The target is a cystatin domain-containing protein from Vibrio caribbeanicus, and the sequence used here may represent just one domain of it. The binding site runs along a helix, through the following loop and into a strand, with neighboring loops at its edges.

Target sequence: MKTSVIISIIASATLFGCSNAATSISNQKEQSYICQNKALAGGWSASDVTPEAKQAIALVIEKMGDDAELKRIDLVRIQIVSGMNYAVQFTLKNGEQWHAIVYRNLSNEYSIVEPAKLGILCQ

Starting design, a helical minibinder of 89 residues: SPEAREQLKRAIRYLKISADILEAYDDSPESRRTARRQRALARKLARDPNLETVDEVRRFVRSNEFPDALRDEAIARLDEYERVLREAQ

The two are predicted to dock like this:
Amino acid sequence: MKTSVIISIIASATLFGCSNAATSISNQKEQSYICQNKALAGGWSASDVTPEAKQAIALVIEKMGDDAELKRIDLVRIQIVSGMNYAVQFTLKNGEQWHAIVYRNLSNEYSIVEPAKLGILCQ
Amino acid sequence: SPEAREQLKRAIRYLKISADILEAYDDSPESRRTARRQRALARKLARDPNLETVDEVRRFVRSNEFPDALRDEAIARLDEYERVLREAQ
């Protein structure tokens, strides 16, 4: 299932105004949560650009299409789950900054949790 | 065949991504040299997409110079290209 920060329910009417505001706050909270340093399972922490992070980034770049050419890996954050989540920010040769989330399961199989989105991951 | 051409493009694309990754974080002279070799092999594969070139690229991907974490996927793409090419002949 695609874990999208685009919560489609944003289109809900004013009867769901709280959900619209909650959706915006939730997206900011999710990005803020990813950017906080928590050493325990379920929390996100800073990471070096490990071999596994490189493979996660390679998958993201491949899925973005032939026009995506990587220039720089800006940061990697990890979250221990049953496996590992990688939140990555990178810069393309065209100057655009993108971020994505990739899951590596216990069998070292990689899948995209959040497809590449334009913009930085952490303010 | 169209299928073989598509698999070749994927293999070449992955080699270019792998080279970009080597230069995107690790700016060592060694990483730059390896990235240049990967790009040269990607160009050769694009120019001469025969089984001999595929074998040359596979040997490099299996070498210590190619990133360990990317090796399995690179091999898979080369193997798929070879499979499709052989079936088309």

The target's helix presents P51, K54, Q55, I57, A58, I61 and E62, its loop spans G65 to L70, and its strand continues to I73, with V49 and K93 flanking the site. The binder meets this surface mainly with helices 1 and 4. All structures here are computed, so every effect on binding is a prediction and not a measurement. Each step edits the reference, the best design so far, and is compared with it.

## Step 1: R77I

R77I is predicted to impair binding. In the reference, R77 reaches from helix 4 to form a salt bridge with the target's E62. Isoleucine is shorter and uncharged and finds no lasting partner, so the lost charge pair is the likely cost. R77 stays.

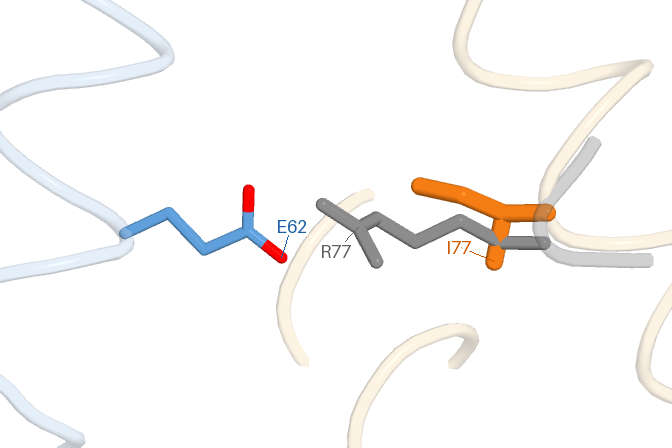
R77I beside the target's E62, with the old side chain in gray, the new one in orange and target residues in blue. Only one of the repeated predictions is pictured each time, with dashes for its possible hydrogen bonds; the text goes by what most predictions agree on, which may be fewer bonds.

## Step 2: I21W

With I21W, computed binding drops sharply, and the binder can no longer be placed reliably. I21, on helix 1, sits against the target's K54, A58 and L70. Tryptophan is also hydrophobic, but its indole is probably too bulky for that space. The edit is discarded.

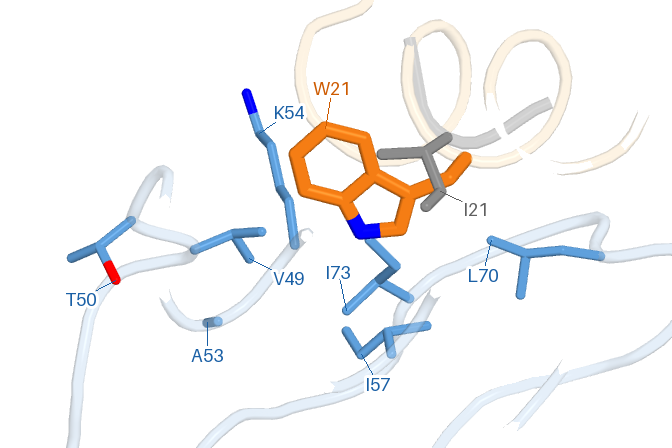
I21W laid onto the earlier pose, near target residues including K54, I57, L70 and I73.

## Step 3: R10Y+A69H

Predicted affinity is lower for R10Y+A69H. R10 only grazes the target's E62, and tyrosine makes no stable contact. A69 rests on the target's P51, whereas H69 touches L59 and hydrogen-bonds to E62, further along the target helix, suggesting a shifted pose. The binder's Y14 also engages E62 and its K9 pairs with D66, but the R77 salt bridge is lost. Neither edit is kept.

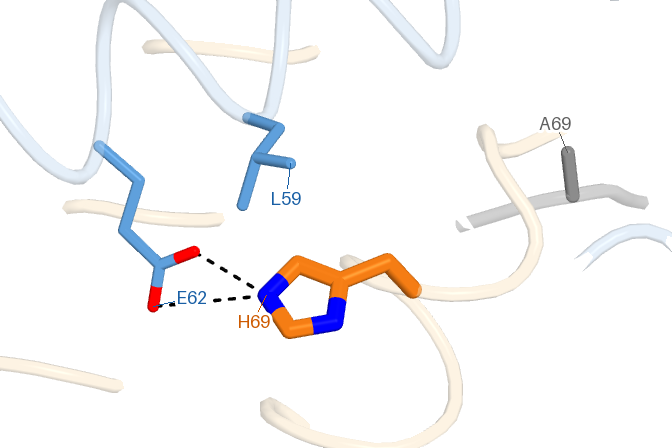
A69H with the target's L59 and E62, the old binder laid onto the new pose.

## Step 4: R10Y+Y14F+R77Q

R10Y+Y14F+R77Q is predicted to destabilize the complex substantially. Y10 again has no regular partner, F14 loosens the contact that Y14 makes with the target's A58, and neutral Q77 merely brushes E62. Losing that salt bridge fits step 1, though its share of the damage cannot be isolated. The reference stands.

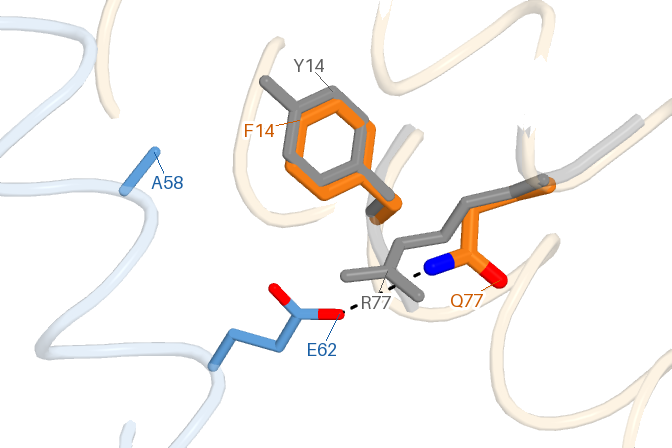
Y14F and R77Q with the target's A58 and E62.

## Step 5: I17N+Y25I+A69H

Computed binding falls steeply with I17N+Y25I+A69H, leaving no dependable pose. I17 normally lies against the target's A58, I61 and E62, where a polar amide would plausibly fit poorly. The other edits change the residues touching the target's V49 and P51, so the blame may be shared. All three are dropped.

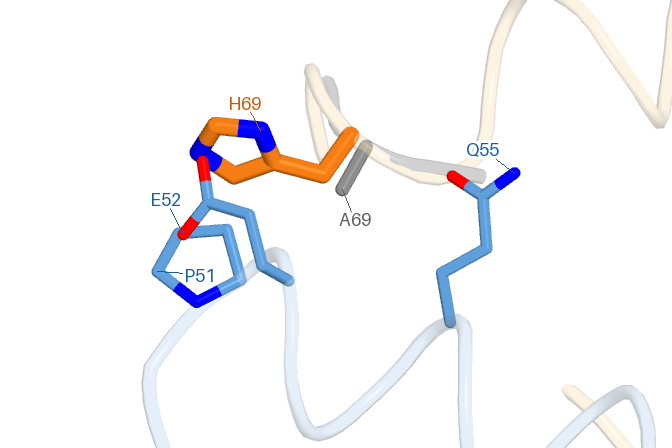
A69H laid onto the earlier pose, beside the target's P51, E52 and Q55.

## Step 6: A24R+Y25F+R77V

For A24R+Y25F+R77V, predicted affinity is far lower and the binding mode becomes uncertain. A24 tucks against the target's L70 and R72, so arginine could bring both crowding and charge repulsion. F25 lacks the tyrosine hydroxyl, and V77 cannot form the E62 salt bridge. With several possible causes, the set is rejected as a whole.

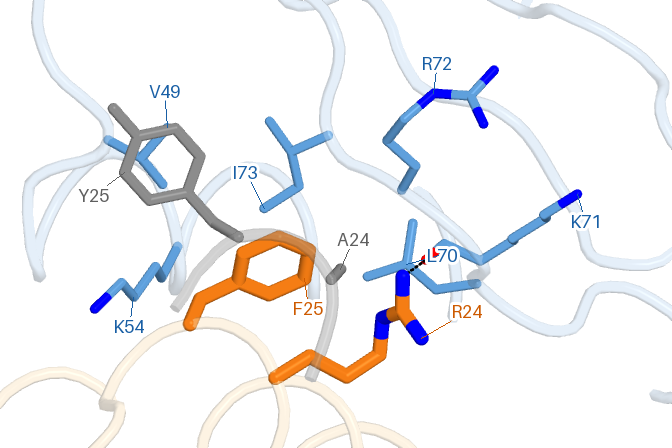
Y25F and A24R near target residues including V49, K54, L70 and R72.

## Step 7: R13A

R13A is predicted to impair binding severely. From helix 1, R13 hydrogen-bonds to the backbone of the target's I61, G65 and A68 and leans on D66. Alanine retains only a faint touch on D66. Arginine's long reach and multiple donors seem well matched to the carbonyls where the target helix ends, and R13 is retained.

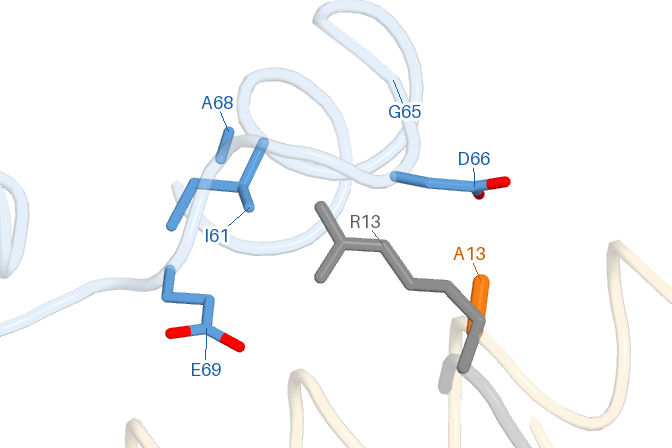
R13A beside the target's I61, G65, D66, A68 and E69.

## Step 8: K16F

Computed binding goes up with K16F. Neither lysine nor phenylalanine at this helix 1 position makes sustained contact with the target. A salt bridge appears between the binder's K9 and the target's D66, but the contacts do not show how the edit would cause this, so the benefit may be indirect. This variant becomes the reference.

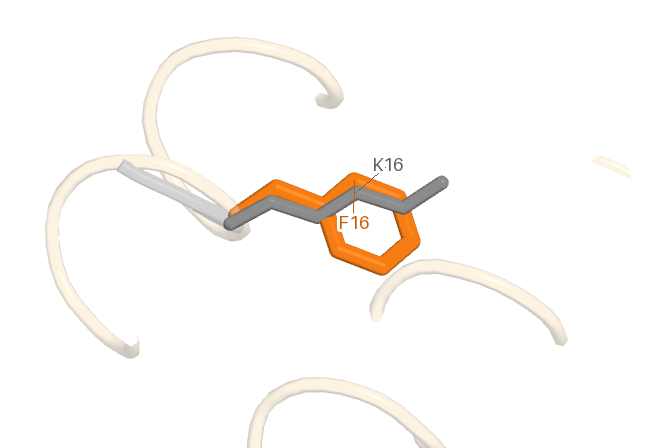
K16F, with no target residue close enough to be drawn.

## Step 9: I21P+Y25F+R39N

I21P+Y25F+R39N is predicted to destabilize the complex greatly, and no convincing pose emerges. Proline probably distorts helix 1 just where I21 meets the target's K54, A58 and L70. F25 alters the ring lying against V49 and K54, while N39 removes a helix 2 positive charge near the target's K93. Any benefit from easing that repulsion is hidden, and nothing is carried forward.

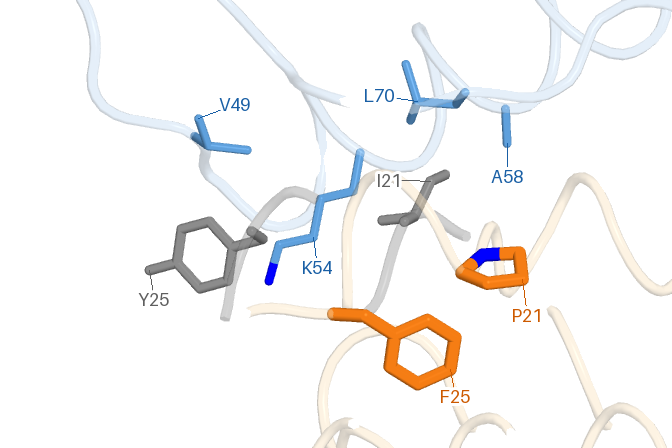
I21P and Y25F laid onto the earlier pose, with the target's V49, K54, A58 and L70.

## Step 10: Y25D+A69V

Predicted affinity is higher with Y25D+A69V. D25 gives up the tyrosine's contact with the target's V49, but stays against K54 and adds a salt bridge to it. V69 keeps the alanine's contact with the target's P51 and its backbone hydrogen bond to Q55, though it no longer touches K54. The new charge pair is a plausible contributor, but the edits are not separated. Both enter the reference.

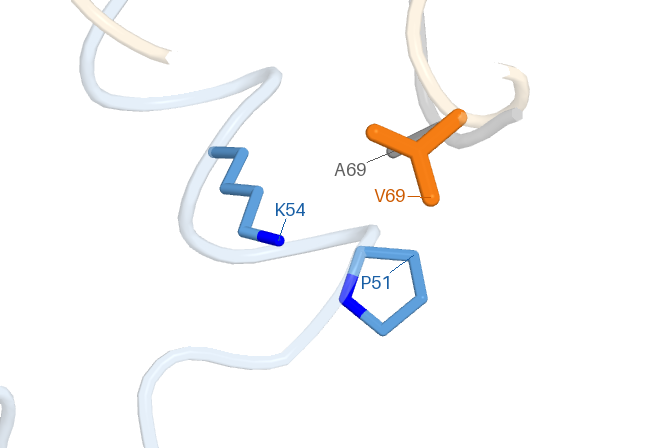
A69V with the target's P51 and K54.

## Step 11: D20T

D20T sends computed binding down by a wide margin. D20, on helix 1, hydrogen-bonds to the backbone of the target's L70 and forms a salt bridge with K93. Threonine still touches that leucine but makes neither polar interaction. The binder's R13, I21 and A24 also lose contacts with the target's A68, L70 and R72, respectively, despite a new hydrogen bond from Y14 to the target's Q55. The carboxylate apparently helps seat the whole helix, so D20 stays.

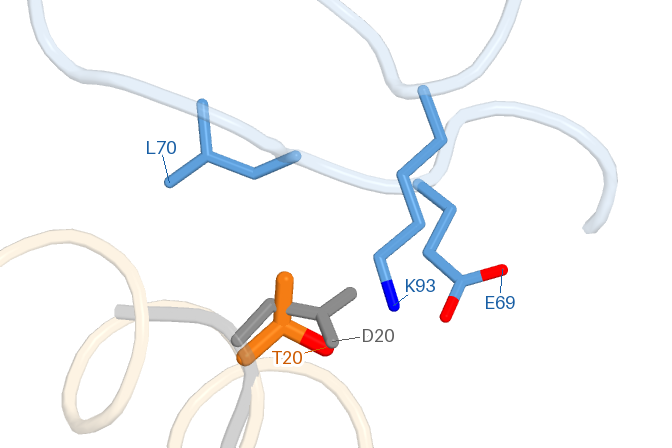
D20T with the target's E69, L70 and K93.

## Step 12: D25G+V69K

D25G+V69K leaves predicted affinity essentially unchanged. Glycine loses the salt bridge to the target's K54, and K69 lies along Q55 without the P51 contact or backbone hydrogen bond. Elsewhere, Y14 gains contact with the target's A58, while R13 loses a salt bridge to D66. Either both positions are tolerant or the changes offset each other, which cautions against treating the K54 pairing as essential. The reference keeps D25 and V69.

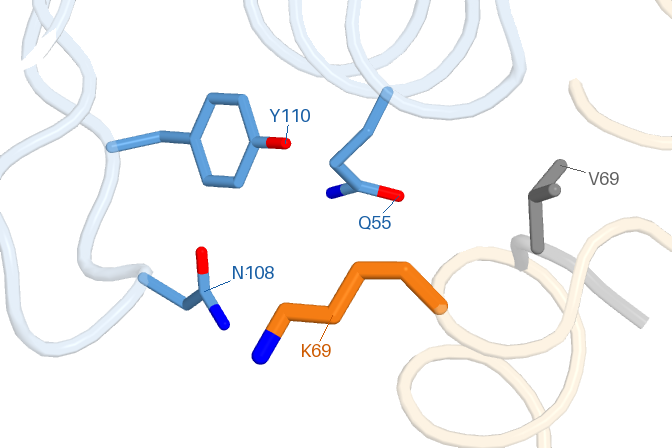
V69K with the target's Q55, N108 and Y110, the old binder laid onto the new pose.

## Step 13: A4L+I17G+V69I

Predicted affinity is much lower for A4L+I17G+V69I, with no well-defined pose. A4 lies outside the interface, and I69 is a modest enlargement beside the target's P51. I17G is the likeliest culprit, since it strips the side chain from A58, I61 and E62 and favors helix less, but it is not tested alone. None is adopted.

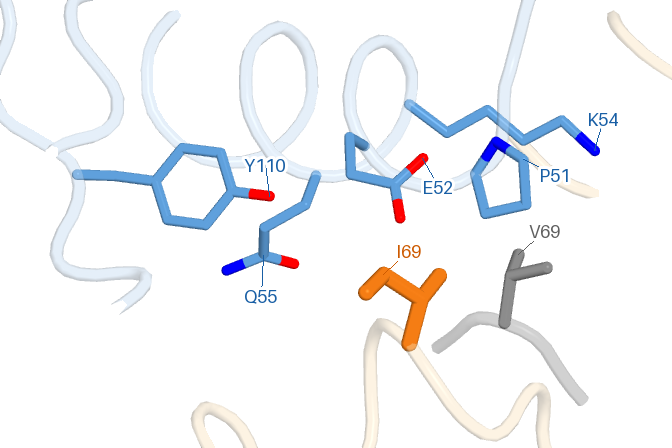
V69I among the target's P51, E52, K54, Q55 and Y110.

## Step 14: K9R+L70F+V84A

K9R+L70F+V84A is predicted to improve binding. K9 has no persistent partner in the current reference, whereas R9 forms a salt bridge with the target's D66. On helix 4, the binder's L70 touches the target's K54 and Q55, and F70 keeps only K54. Position 84 stays clear of the target, while the binder's I21 gains contact with I57. Credit cannot be assigned from this step, and all three edits join the reference.

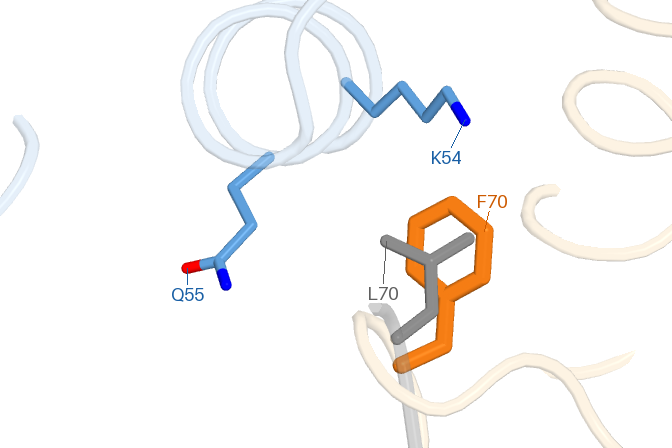
The binder's L70F with the target's K54 and Q55.

## Step 15: R9S

Computed binding holds about level with R9S. Serine loses the salt bridge to the target's D66 and gains nothing in its place. That pair therefore seems to contribute little, pointing to L70F, V84A or both as the source of the previous gain. With no advantage to serine, R9 remains.

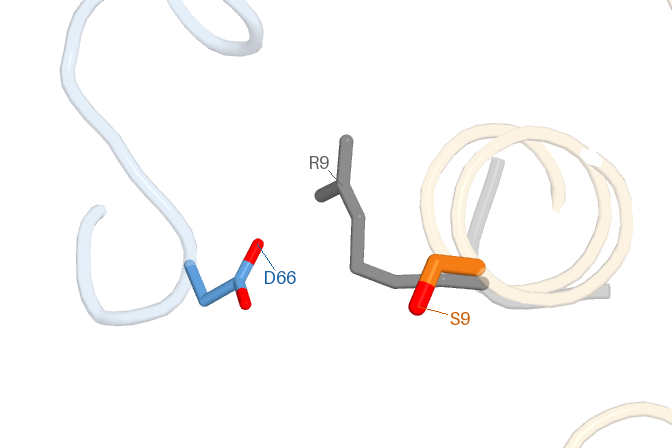
R9S beside the target's D66.

## Step 16: I17R

I17R is predicted to impair binding heavily, and the binder loses its defined placement. Although the target's E62 is nearby, a long, charged side chain probably cannot replace isoleucine's snug fit against A58 and I61. This single edit agrees with the variants carrying asparagine or glycine here, and it is not kept.

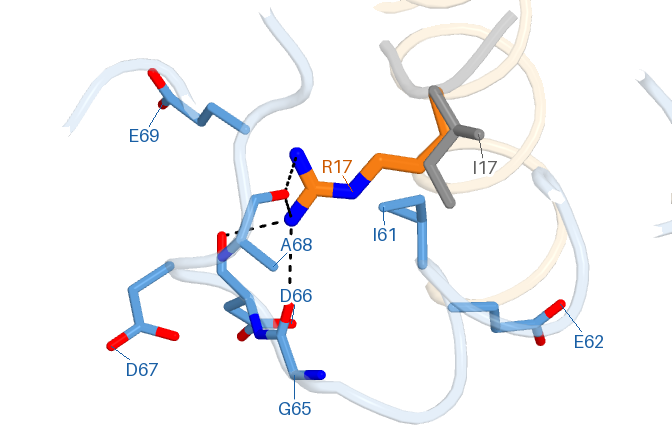
I17R near target residues including I61, E62, G65, D66 and A68.

## The resulting design

The best design is the one from step 14, carrying K9R+K16F+Y25D+A69V+L70F+V84A. Its predicted affinity is far higher than the start's, and its interface is modeled with confidence.

Final sequence: SPEAREQLRRAIRYLFISADILEADDDSPESRRTARRQRALARKLARDPNLETVDEVRRFVRSNEFPDVFRDEAIARLDEYERALREAQ

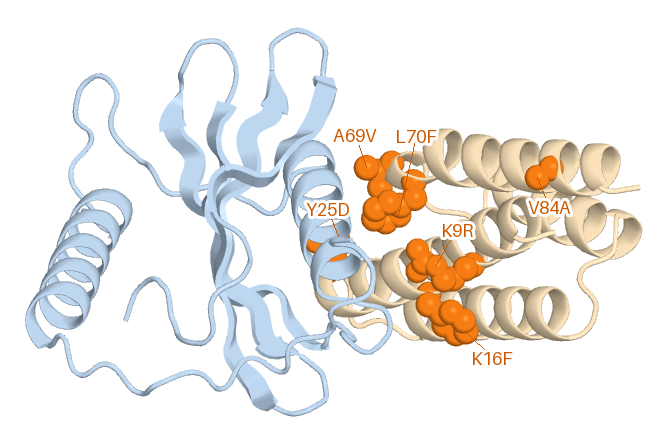
The whole final complex, with the target in pale blue, the binder in pale orange and side chains that differ from the start as orange spheres.

The predictions favor a binder whose helix 1 carries a compact hydrophobic core: isoleucine at 17 against the target's A58, I61 and E62, and at 21 against K54, I57, A58 and L70. Around it, they favor arginine at 13 for the loop backbone, aspartate at 20 for the target's L70 backbone and K93, and arginine at 77 for E62. A small residue at 24 probably suits the approach to R72.

The edges look more forgiving. D25 with V69, and F70 with A84, belong to the best predicted combination without individual proof, while F16 helps for reasons the contacts leave unexplained. The salt bridge from position 9 appears optional.

The models argue against charge at 17, excess bulk at 21, and removing the polar anchors at 13, 20 or 77. On the weaker evidence of combined edits, they also disfavor asparagine or glycine at 17, proline at 21, arginine at 24 and histidine at 69.